Q: The target is a bacterial AMP-dependent synthetase/ligase domain-containing protein: MAFEERKSVATLVGLLRKRADDLADHHAFIFLVDGETEARELTYGELDRRARAIAAWLQSLGARGERAILLYPPGLDYIAAFFGCLYADVVAVPAYPPQRKRTLGRLRAVLADSGATIALTTANVRAGVDRLCRHDSGIDEFRKVQWIETDALPKSIESTWQTPSVRWG

The starting design is a 71-residue minibinder: MIELDFPLRFLRIDPEEALRHVRELLDVFRNLLKEEGLTEEEFEEFEEKFLENMYADKNGDFRIRYTFRRN

Structure prediction before any mutation:
């Protein structure tokens, strides 16, 4: 398929890129900390930049078409990771971080059943998972995936993102 | 025309937790689509389909496919 004559067709990736170009400082998402008084905001420009950074890292791993666990509570890091997967053509599999050893088995089962090769999370969530596993060695499912702390990626990597190829079936 | 066509998989997730993640995604989608002139009725139809697919997929894979025409 050799030509691009679908300019009237917009995708989520295309829409976010367009908003980051023309309405960069407008909010894409507002998260209410504590549910009442404090708000945290993610602008279109910031969401685009974070999505590009995550996608660039995924691209460096050759992750196109792979499944990635998104291990986050609700919030800005989760939203950025979701769009990062879209920017990299990676299938997002959201999962809730385990808070207790009892729910650790659920994460283990998701990893076993999902076919995921990658787990996206934050440094804090990863540390929590590690603490829950400290007295239960040998969880093979956690060792078989590549863990990526998306809040610790170098900012400079966002410039290496490559727009996905146009696919025409 | 706007095509929302992407895979998303919820697997072994508590429904209440899933809804929290979904509501955040829908908020972002609403903002993006509002700038493209989507009516509230059109977004509510998309939202309903999204939620139905999220809970109905027995094999754990679902895909959001939705097309809006804009000329």
């Amino acid at each position: 398929m050799a030509f691009e004559e679908r300019k009237s067709v917009a995708t989520l990736v295309g829409l976010l890129r367009k908003r980051a170009d023309d309405l960069a400082d407008h909010h894409a998402f507002i998260f209410l900390v504590d549910g009442e008084t404090e708000a945290r905001e993610l602008t279109y420009g910031e969401l685009d930049r974070r999505a590009r950074a995550i996608a660039a890292w995924l691209q460096s791993l050759g992750a196109r078409g792979e499944r990635a666990i998104l291990l986050y509570p609700p919030g800005l890091d989760y939203i950025a990771a979701f769009f990062g997967c879209l920017y990299a053509d990676v299938v997002a599999v959201p999962a809730y971080p385990p808070q207790r050893k009892r729910t650790l088995g659920r994460l283990r089962a998701v990893l076993a059943d999902s076919g995921a090769t990658i787990a996206l999370t934050t440094a804090n969530v990863r540390a929590g998972v590690d603490r829950l596993c400290r007295h239960d060695s040998g969880i093979d499912e956690f060792r078989k995936v590549q863990w990526i702390e998306t809040d610790a990626l170098p900012k400079s990597i966002e410039s290496t993102w490559q727009t996905p190829s146009v696919r025409w079936g | 025309m706007i095509e929302l066509d992407f895979p998303l998989r919820f697997l072994r997730i508590d429904p209440e937790e899933a809804l929290r993640h979904v509501r955040e995604l829908l908020d972002v989608f609403r903002n993006l689509l509002k700038e493209e002139g989507l009516t509230e009725e059109e977004f509510e139809e998309f939202e309903e389909k999204f939620l139905e697919n999220m809970y109905a997929d027995k094999n754990g894979d679902f895909r959001i496919r939705y097309t809006f025409r804009r000329n």

How does it sit?

A: Its first strand makes backbone hydrogen bonds with target Ala10 and Ala92, and the following loop reaches target Pro94 and Asp113. Its first helix covers a hydrophobic patch including target Tyr78, Phe82 and Phe83. All structures and binding effects here come from prediction, not laboratory testing.

Q: Binder Ile2 grazes target Ala10 and Leu15; Glu24 contacts target Phe29, Pro74 and Ile79 and hydrogen-bonds to Gly75's backbone. Are Ile2→Leu and Glu24→Ser tolerated without loss of affinity?

A: No, predicted affinity falls. Leu2 rests on target Ala10, but backbone bonds to that residue disappear. Ser24 seems too short to reach target Pro74 and Gly75.

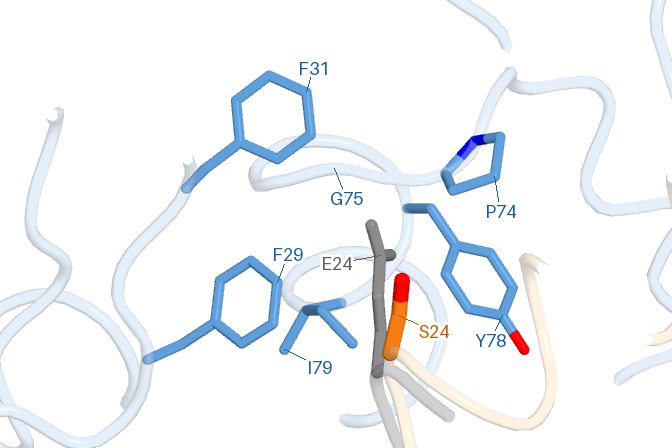
Glu24→Ser near target Phe29, Pro74 and Gly75, with the old side chain gray, the new orange and target residues blue. Here and below, any dashes link polar atoms that lie close in one sampled model; the description keeps to bonds found in a majority of the models.

Q: Binder Leu4 touches target Leu12, Phe10 touches target Pro94, and Glu35 touches target Arg19 and Leu23. Do Leu4→Ala, Phe10→His and Glu35→Asp weaken binding?

A: Yes, severely, in the prediction. No reliable pose emerges. Each replacement reduces reach or hydrophobic surface, so any could contribute.

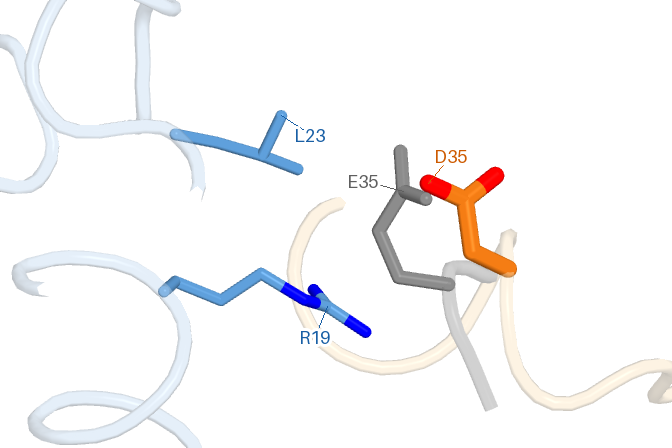
Glu35→Asp beside target Arg19 and Leu23.

Q: Binder Pro7 touches target Val91, Glu36 contacts target Leu15 and pairs with Lys18 and Arg19, and Asp61 pairs with target Arg67. Would I regret ordering Pro7→Arg, Glu36→Asp and Asp61→Glu?

A: Not really; predicted binding is about unchanged. Arg7 still meets target Val91, Asp36 keeps only target Arg19, and Glu61 disengages. The lost salt bridges may matter little.

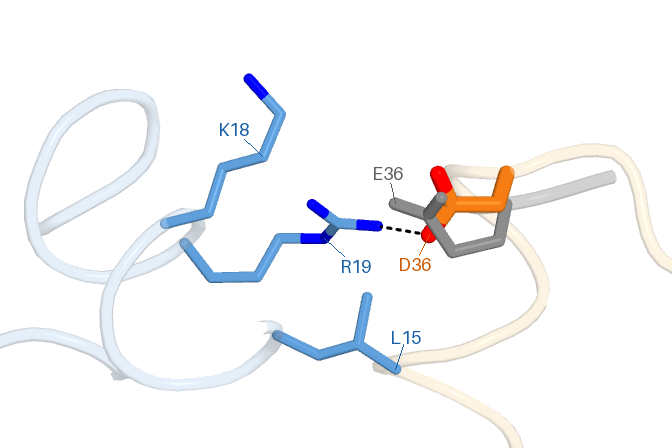
Glu36→Asp beside target Leu15, Lys18 and Arg19.

Q: Binder Arg20 rests on target Pro74, and Glu36 still has its salt bridges. Are Arg20→Leu and Glu36→Val tolerated?

A: No, computed affinity drops. Leu20 keeps target Pro74, but uncharged Val36 only brushes target Leu15. Binder Arg12 also loses its contacts, including the salt bridge to target Asp113, so the cost may be spread out.

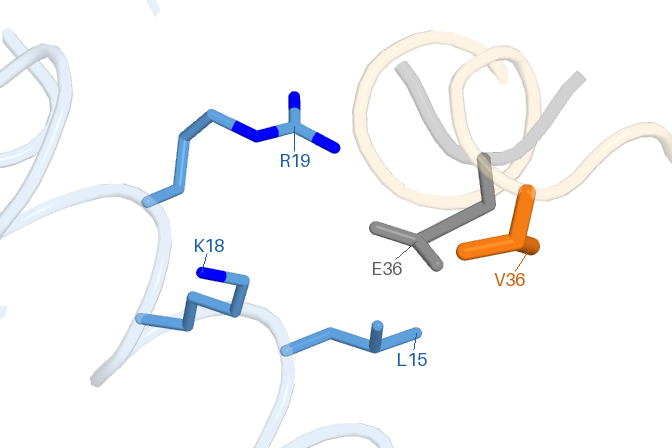
Glu36→Val beside target Leu15, Lys18 and Arg19.

Q: Binder Pro7 touches target Val91, Arg9 lies by target Val93 and the like-charged Arg67, and Leu11 meets target Val110, Asp113 and Ser114. Do Pro7→Arg, Arg9→Tyr and Leu11→Ile weaken binding?

A: No, they are predicted to strengthen it, and this becomes the incumbent, the design to beat. Tyr9 lies against target Arg67, Val93 and Ser114, keeping the backbone bond to Ala92. Ile11 lets go of target Val110. Trading repulsion for aromatic packing plausibly helps, although Arg7 now brings its own charge near target Arg67.

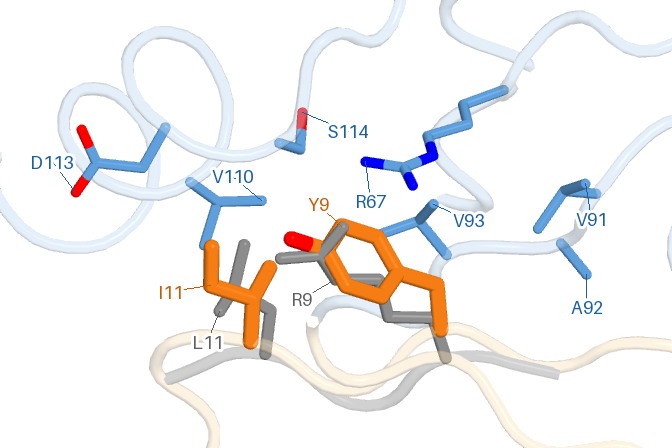
Arg9→Tyr and Leu11→Ile near target Arg67, Val93, Asp113 and Ser114.

Q: In this incumbent, His21 touches target Tyr78, Pro94 and Tyr96, and Asp61 pairs with target Arg67. Would I regret His21→Phe and Asp61→Glu?

A: No, modelled binding improves, and both carry forward. Phe21 adds target Pro74 and Ala95, while Glu61 holds the salt bridge this time. A nonpolar ring probably suits this pocket of prolines and tyrosines.

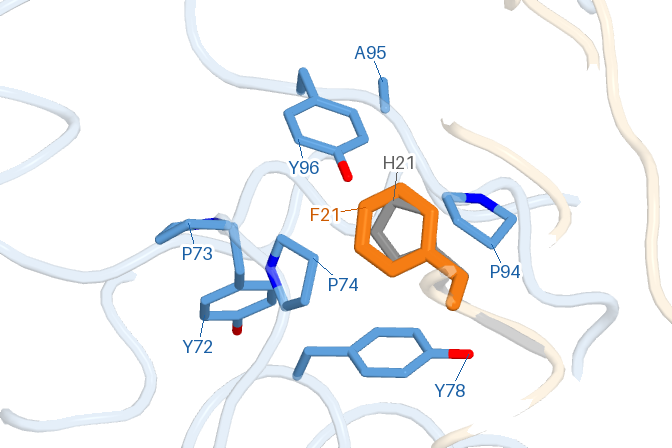
His21→Phe among target Pro74, Tyr78, Pro94 and Tyr96.

Q: Binder Phe21 now occupies that pocket, and Glu24 contacts target Phe29, Pro74 and Gly75. Is affinity preserved with Phe21→Ile and Glu24→Thr?

A: No, it is predicted to decline. Ile21 reaches only target Tyr78 and Pro94, and Thr24 exchanges target Pro74 and Gly75 for Ile79. The branched isoleucine likely fills the pocket less well than a ring.

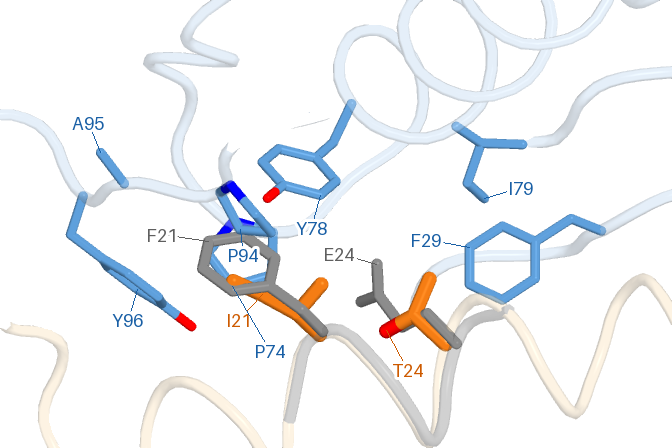
Phe21→Ile and Glu24→Thr near target Phe29, Pro74, Tyr78 and Pro94.

Q: Binder Leu8 touches target Phe82 and Pro94, Tyr9 covers target Arg67, Val93 and Ser114, and Glu61 pairs with that arginine. Do Leu8→Phe, Tyr9→Gln and Glu61→Arg weaken binding?

A: Yes, in the model. Phe8 adds target Ala92, and Gln9 hydrogen-bonds to target Arg67 but leaves Val93 and Ser114. Arg61 turns attraction into repulsion, which may compound that lost packing.

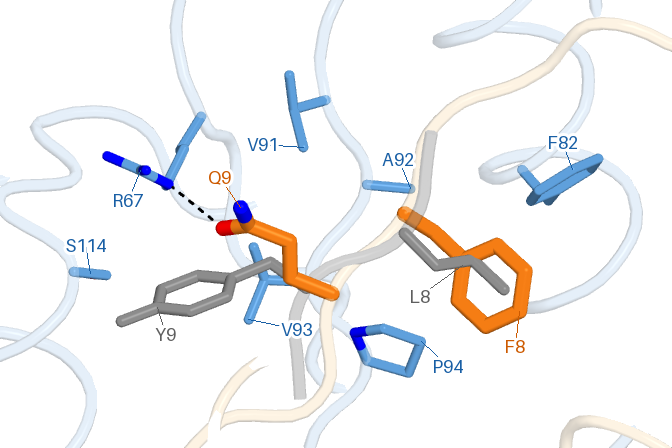
Tyr9→Gln and Leu8→Phe near target Arg67, Phe82, Val93 and Pro94.

Q: Binder Phe10 touches target Pro94, Asp27 touches target Phe29, and Val28 meets target Phe29, Ile79 and Phe83. Would I regret Phe10→Thr, Asp27→Trp and Val28→Ala?

A: Probably; predicted binding gets much worse. Thr10 loses steady contact, and Trp27 and Ala28 touch only target Phe29. Shrinking two hydrophobic side chains likely leaves gaps.

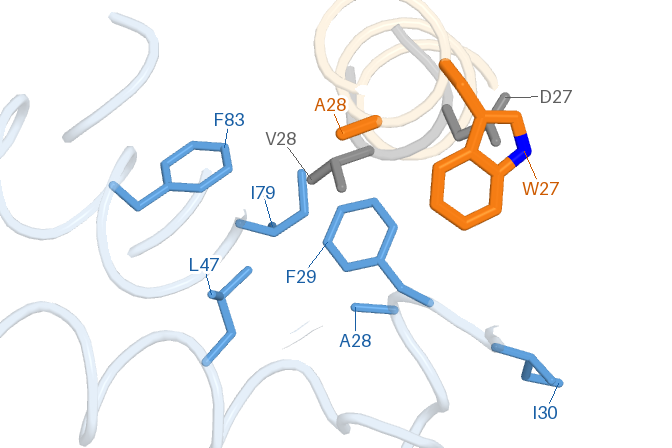
Val28→Ala and Asp27→Trp near target Phe29, Ile79 and Phe83.

Q: Binder Phe10 sits on target Pro94, while Arg65 has no lasting target contact. Are Phe10→Tyr and Arg65→Lys tolerated?

A: No, computed affinity falls sharply. Neither new residue holds the target. With position 65 outside the interface, suspicion falls on Tyr10, whose hydroxyl may not fit, though an effect of Lys65 on the fold remains possible.

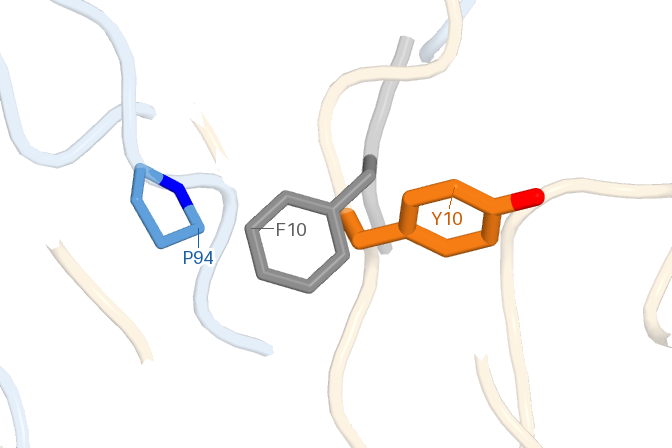
Phe10→Tyr beside target Pro94.

Q: Binder Leu8 touches target Phe82 and Pro94, Phe10 shares that proline, and Arg65 makes no stable contact. Do Leu8→Lys, Phe10→Arg and Arg65→Val weaken binding?

A: Yes, drastically, according to the prediction, which finds no dependable placement. Burying positive charges against a nonpolar surface is a likely cause.

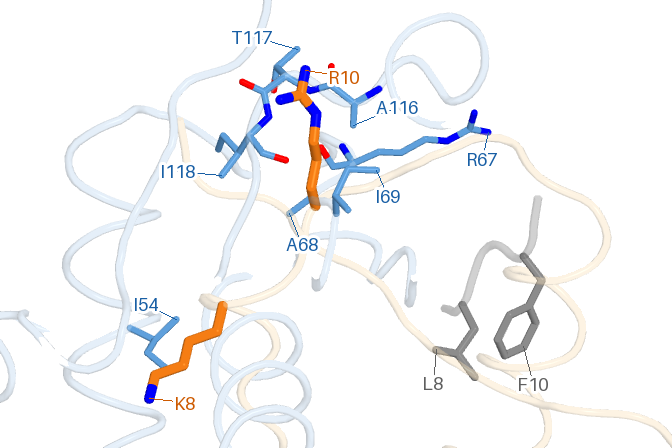
Leu8→Lys and Phe10→Arg, laid onto the incumbent's pose, near target Ile54, Arg67, Ile69 and Ile118.

Q: Binder Phe21 sits among target Pro74, Tyr78, Pro94, Ala95 and Tyr96, and Glu24 bonds to target Gly75. Would I regret Phe21→Tyr and Glu24→Ala?

A: Not really; expected binding is similar, so the incumbent stays. Tyr21 keeps most of the packing and hydrogen-bonds to the target backbone at Tyr72, Ala95 and Tyr96. Ala24 touches target Phe29 and Tyr78. Either the new bonds offset the lost one, or neither change matters much.

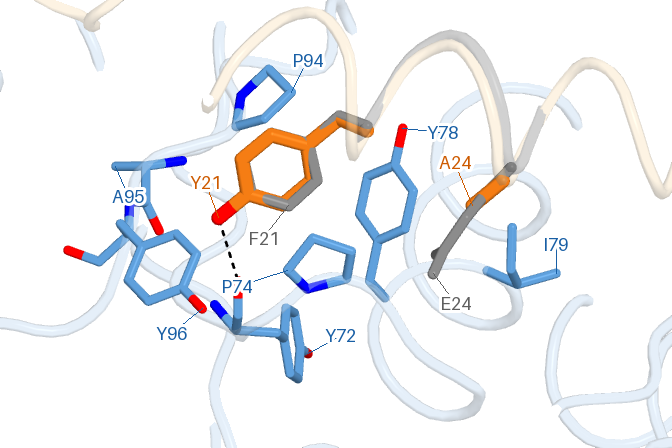
Phe21→Tyr and Glu24→Ala near target Tyr72, Pro74, Tyr78 and Tyr96.

Q: Binder Phe21 is in its pocket, and Leu32 contacts target Leu15, Leu16, Arg19, Tyr44 and Phe83. Does affinity survive Phe21→Tyr with Leu32→His?

A: No, the predicted loss is large. His32 hydrogen-bonds to target Arg19 but abandons Leu16, Tyr44 and Phe83. Tyr21 loses target Ala95 and Tyr96, yet it was tolerated alongside Ala24, so a polar ring in leucine's hydrophobic site is the likelier cause.

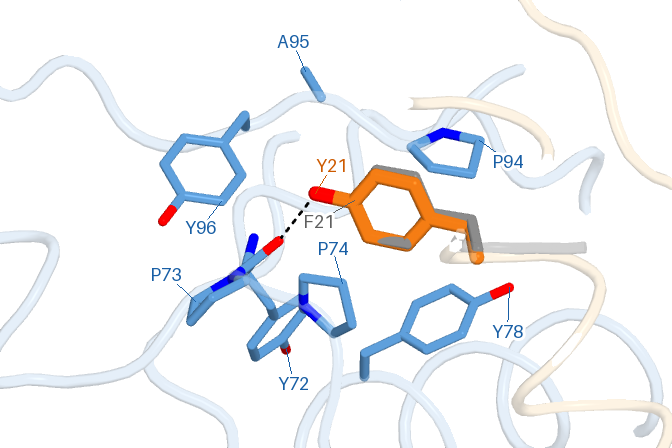
Phe21→Tyr among target Tyr72, Pro74, Tyr78 and Pro94.

Q: Binder Phe29 lies against target Leu12, Phe82 and Phe83, and Phe21 spans target Pro74 to Tyr96. Do Phe21→Leu and Phe29→Gly weaken binding?

A: Yes, modelled binding is weaker. Leu21 misses target Pro94 and Ala95, and Gly29 makes no steady contact. Glycine probably leaves a cavity and may loosen the helix.

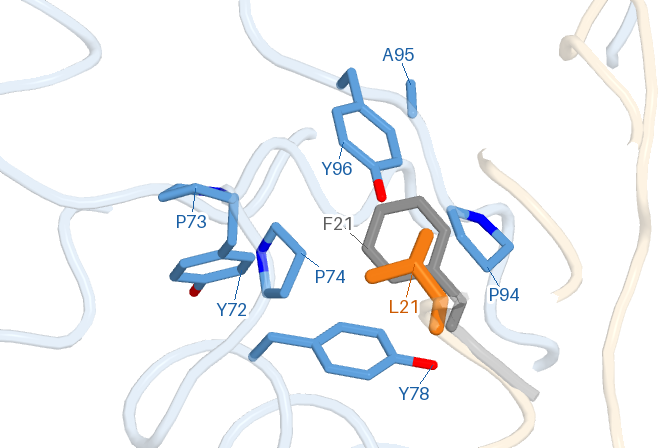
Phe21→Leu among target Pro74, Tyr78, Pro94 and Tyr96.

Q: Binder Ile11 touches target Asp113 and Ser114; Arg12 touches target Ala109 and pairs with Asp113. Would I regret Ile11→Leu and Arg12→Gly?

A: Probably; predicted binding worsens. Leu11 keeps the same partners, while Gly12 offers only a backbone bond to target Arg106. The missing salt bridge and a floppier loop could explain it.

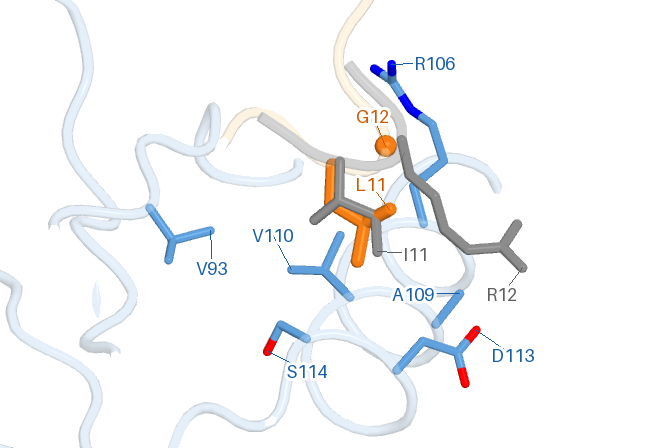
Ile11→Leu and Arg12→Gly near target Arg106, Ala109, Asp113 and Ser114.

Q: Binder Leu4 touches target Leu12, and Ile13 skims target Pro94 and Tyr96. Are Leu4→Val and Ile13→Leu tolerated?

A: Yes, and predicted affinity even improves, so both are kept. Val4 retains target Leu12, and Leu13 settles against target Tyr96. Binder Phe6 and Leu8 also gain target Leu86 and Ala92 respectively, suggesting a snugger fit overall.

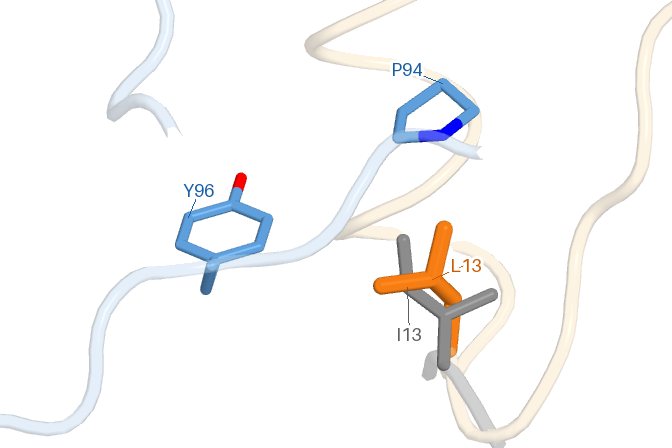
Ile13→Leu beside target Pro94 and Tyr96.

Q: Which design is best overall?

A: That candidate, whose sequence is: MIEVDFRLYFIRLDPEEALRFVRELLDVFRNLLKEEGLTEEEFEEFEEKFLENMYADKNGEFRIRYTFRRN

It carries Leu4→Val, Pro7→Arg, Arg9→Tyr, Leu11→Ile, Ile13→Leu, His21→Phe and Asp61→Glu. Its interface is confidently modelled, and it is predicted to bind far better than the start.

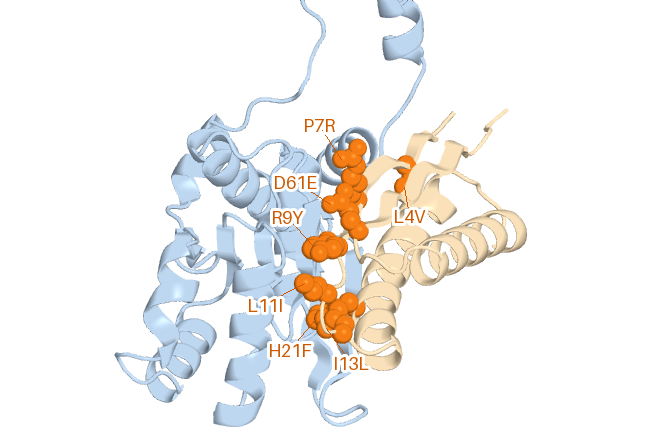
The final complex, target pale blue and binder pale orange, with side chains differing from the start as orange spheres.

Q: What does this target want from a binder?

A: The predictions favor a hydrophobic centre, with binder Phe6, Leu8, Leu25, Val28, Phe29 and Leu32 around target Leu12, Phe82 and Phe83, beside a strand bonded to the target backbone. They favor phenylalanine at binder position 10 against target Pro94, an aromatic ring at 21 by target Tyr78, tyrosine at 9 over target Arg67, and leucine at 13 against target Tyr96. At the rim, binder Arg12 complements target Asp113, and acids at 36 and 61 complement target Arg19 and Arg67.

They disfavor replacing binder Phe10, shrinking Val28 or Phe29, putting polar or charged groups at 8 or 32, and stripping the side chain from 12 or reversing the charge at 61. Because every candidate combines replacements, these single-position preferences remain inferences.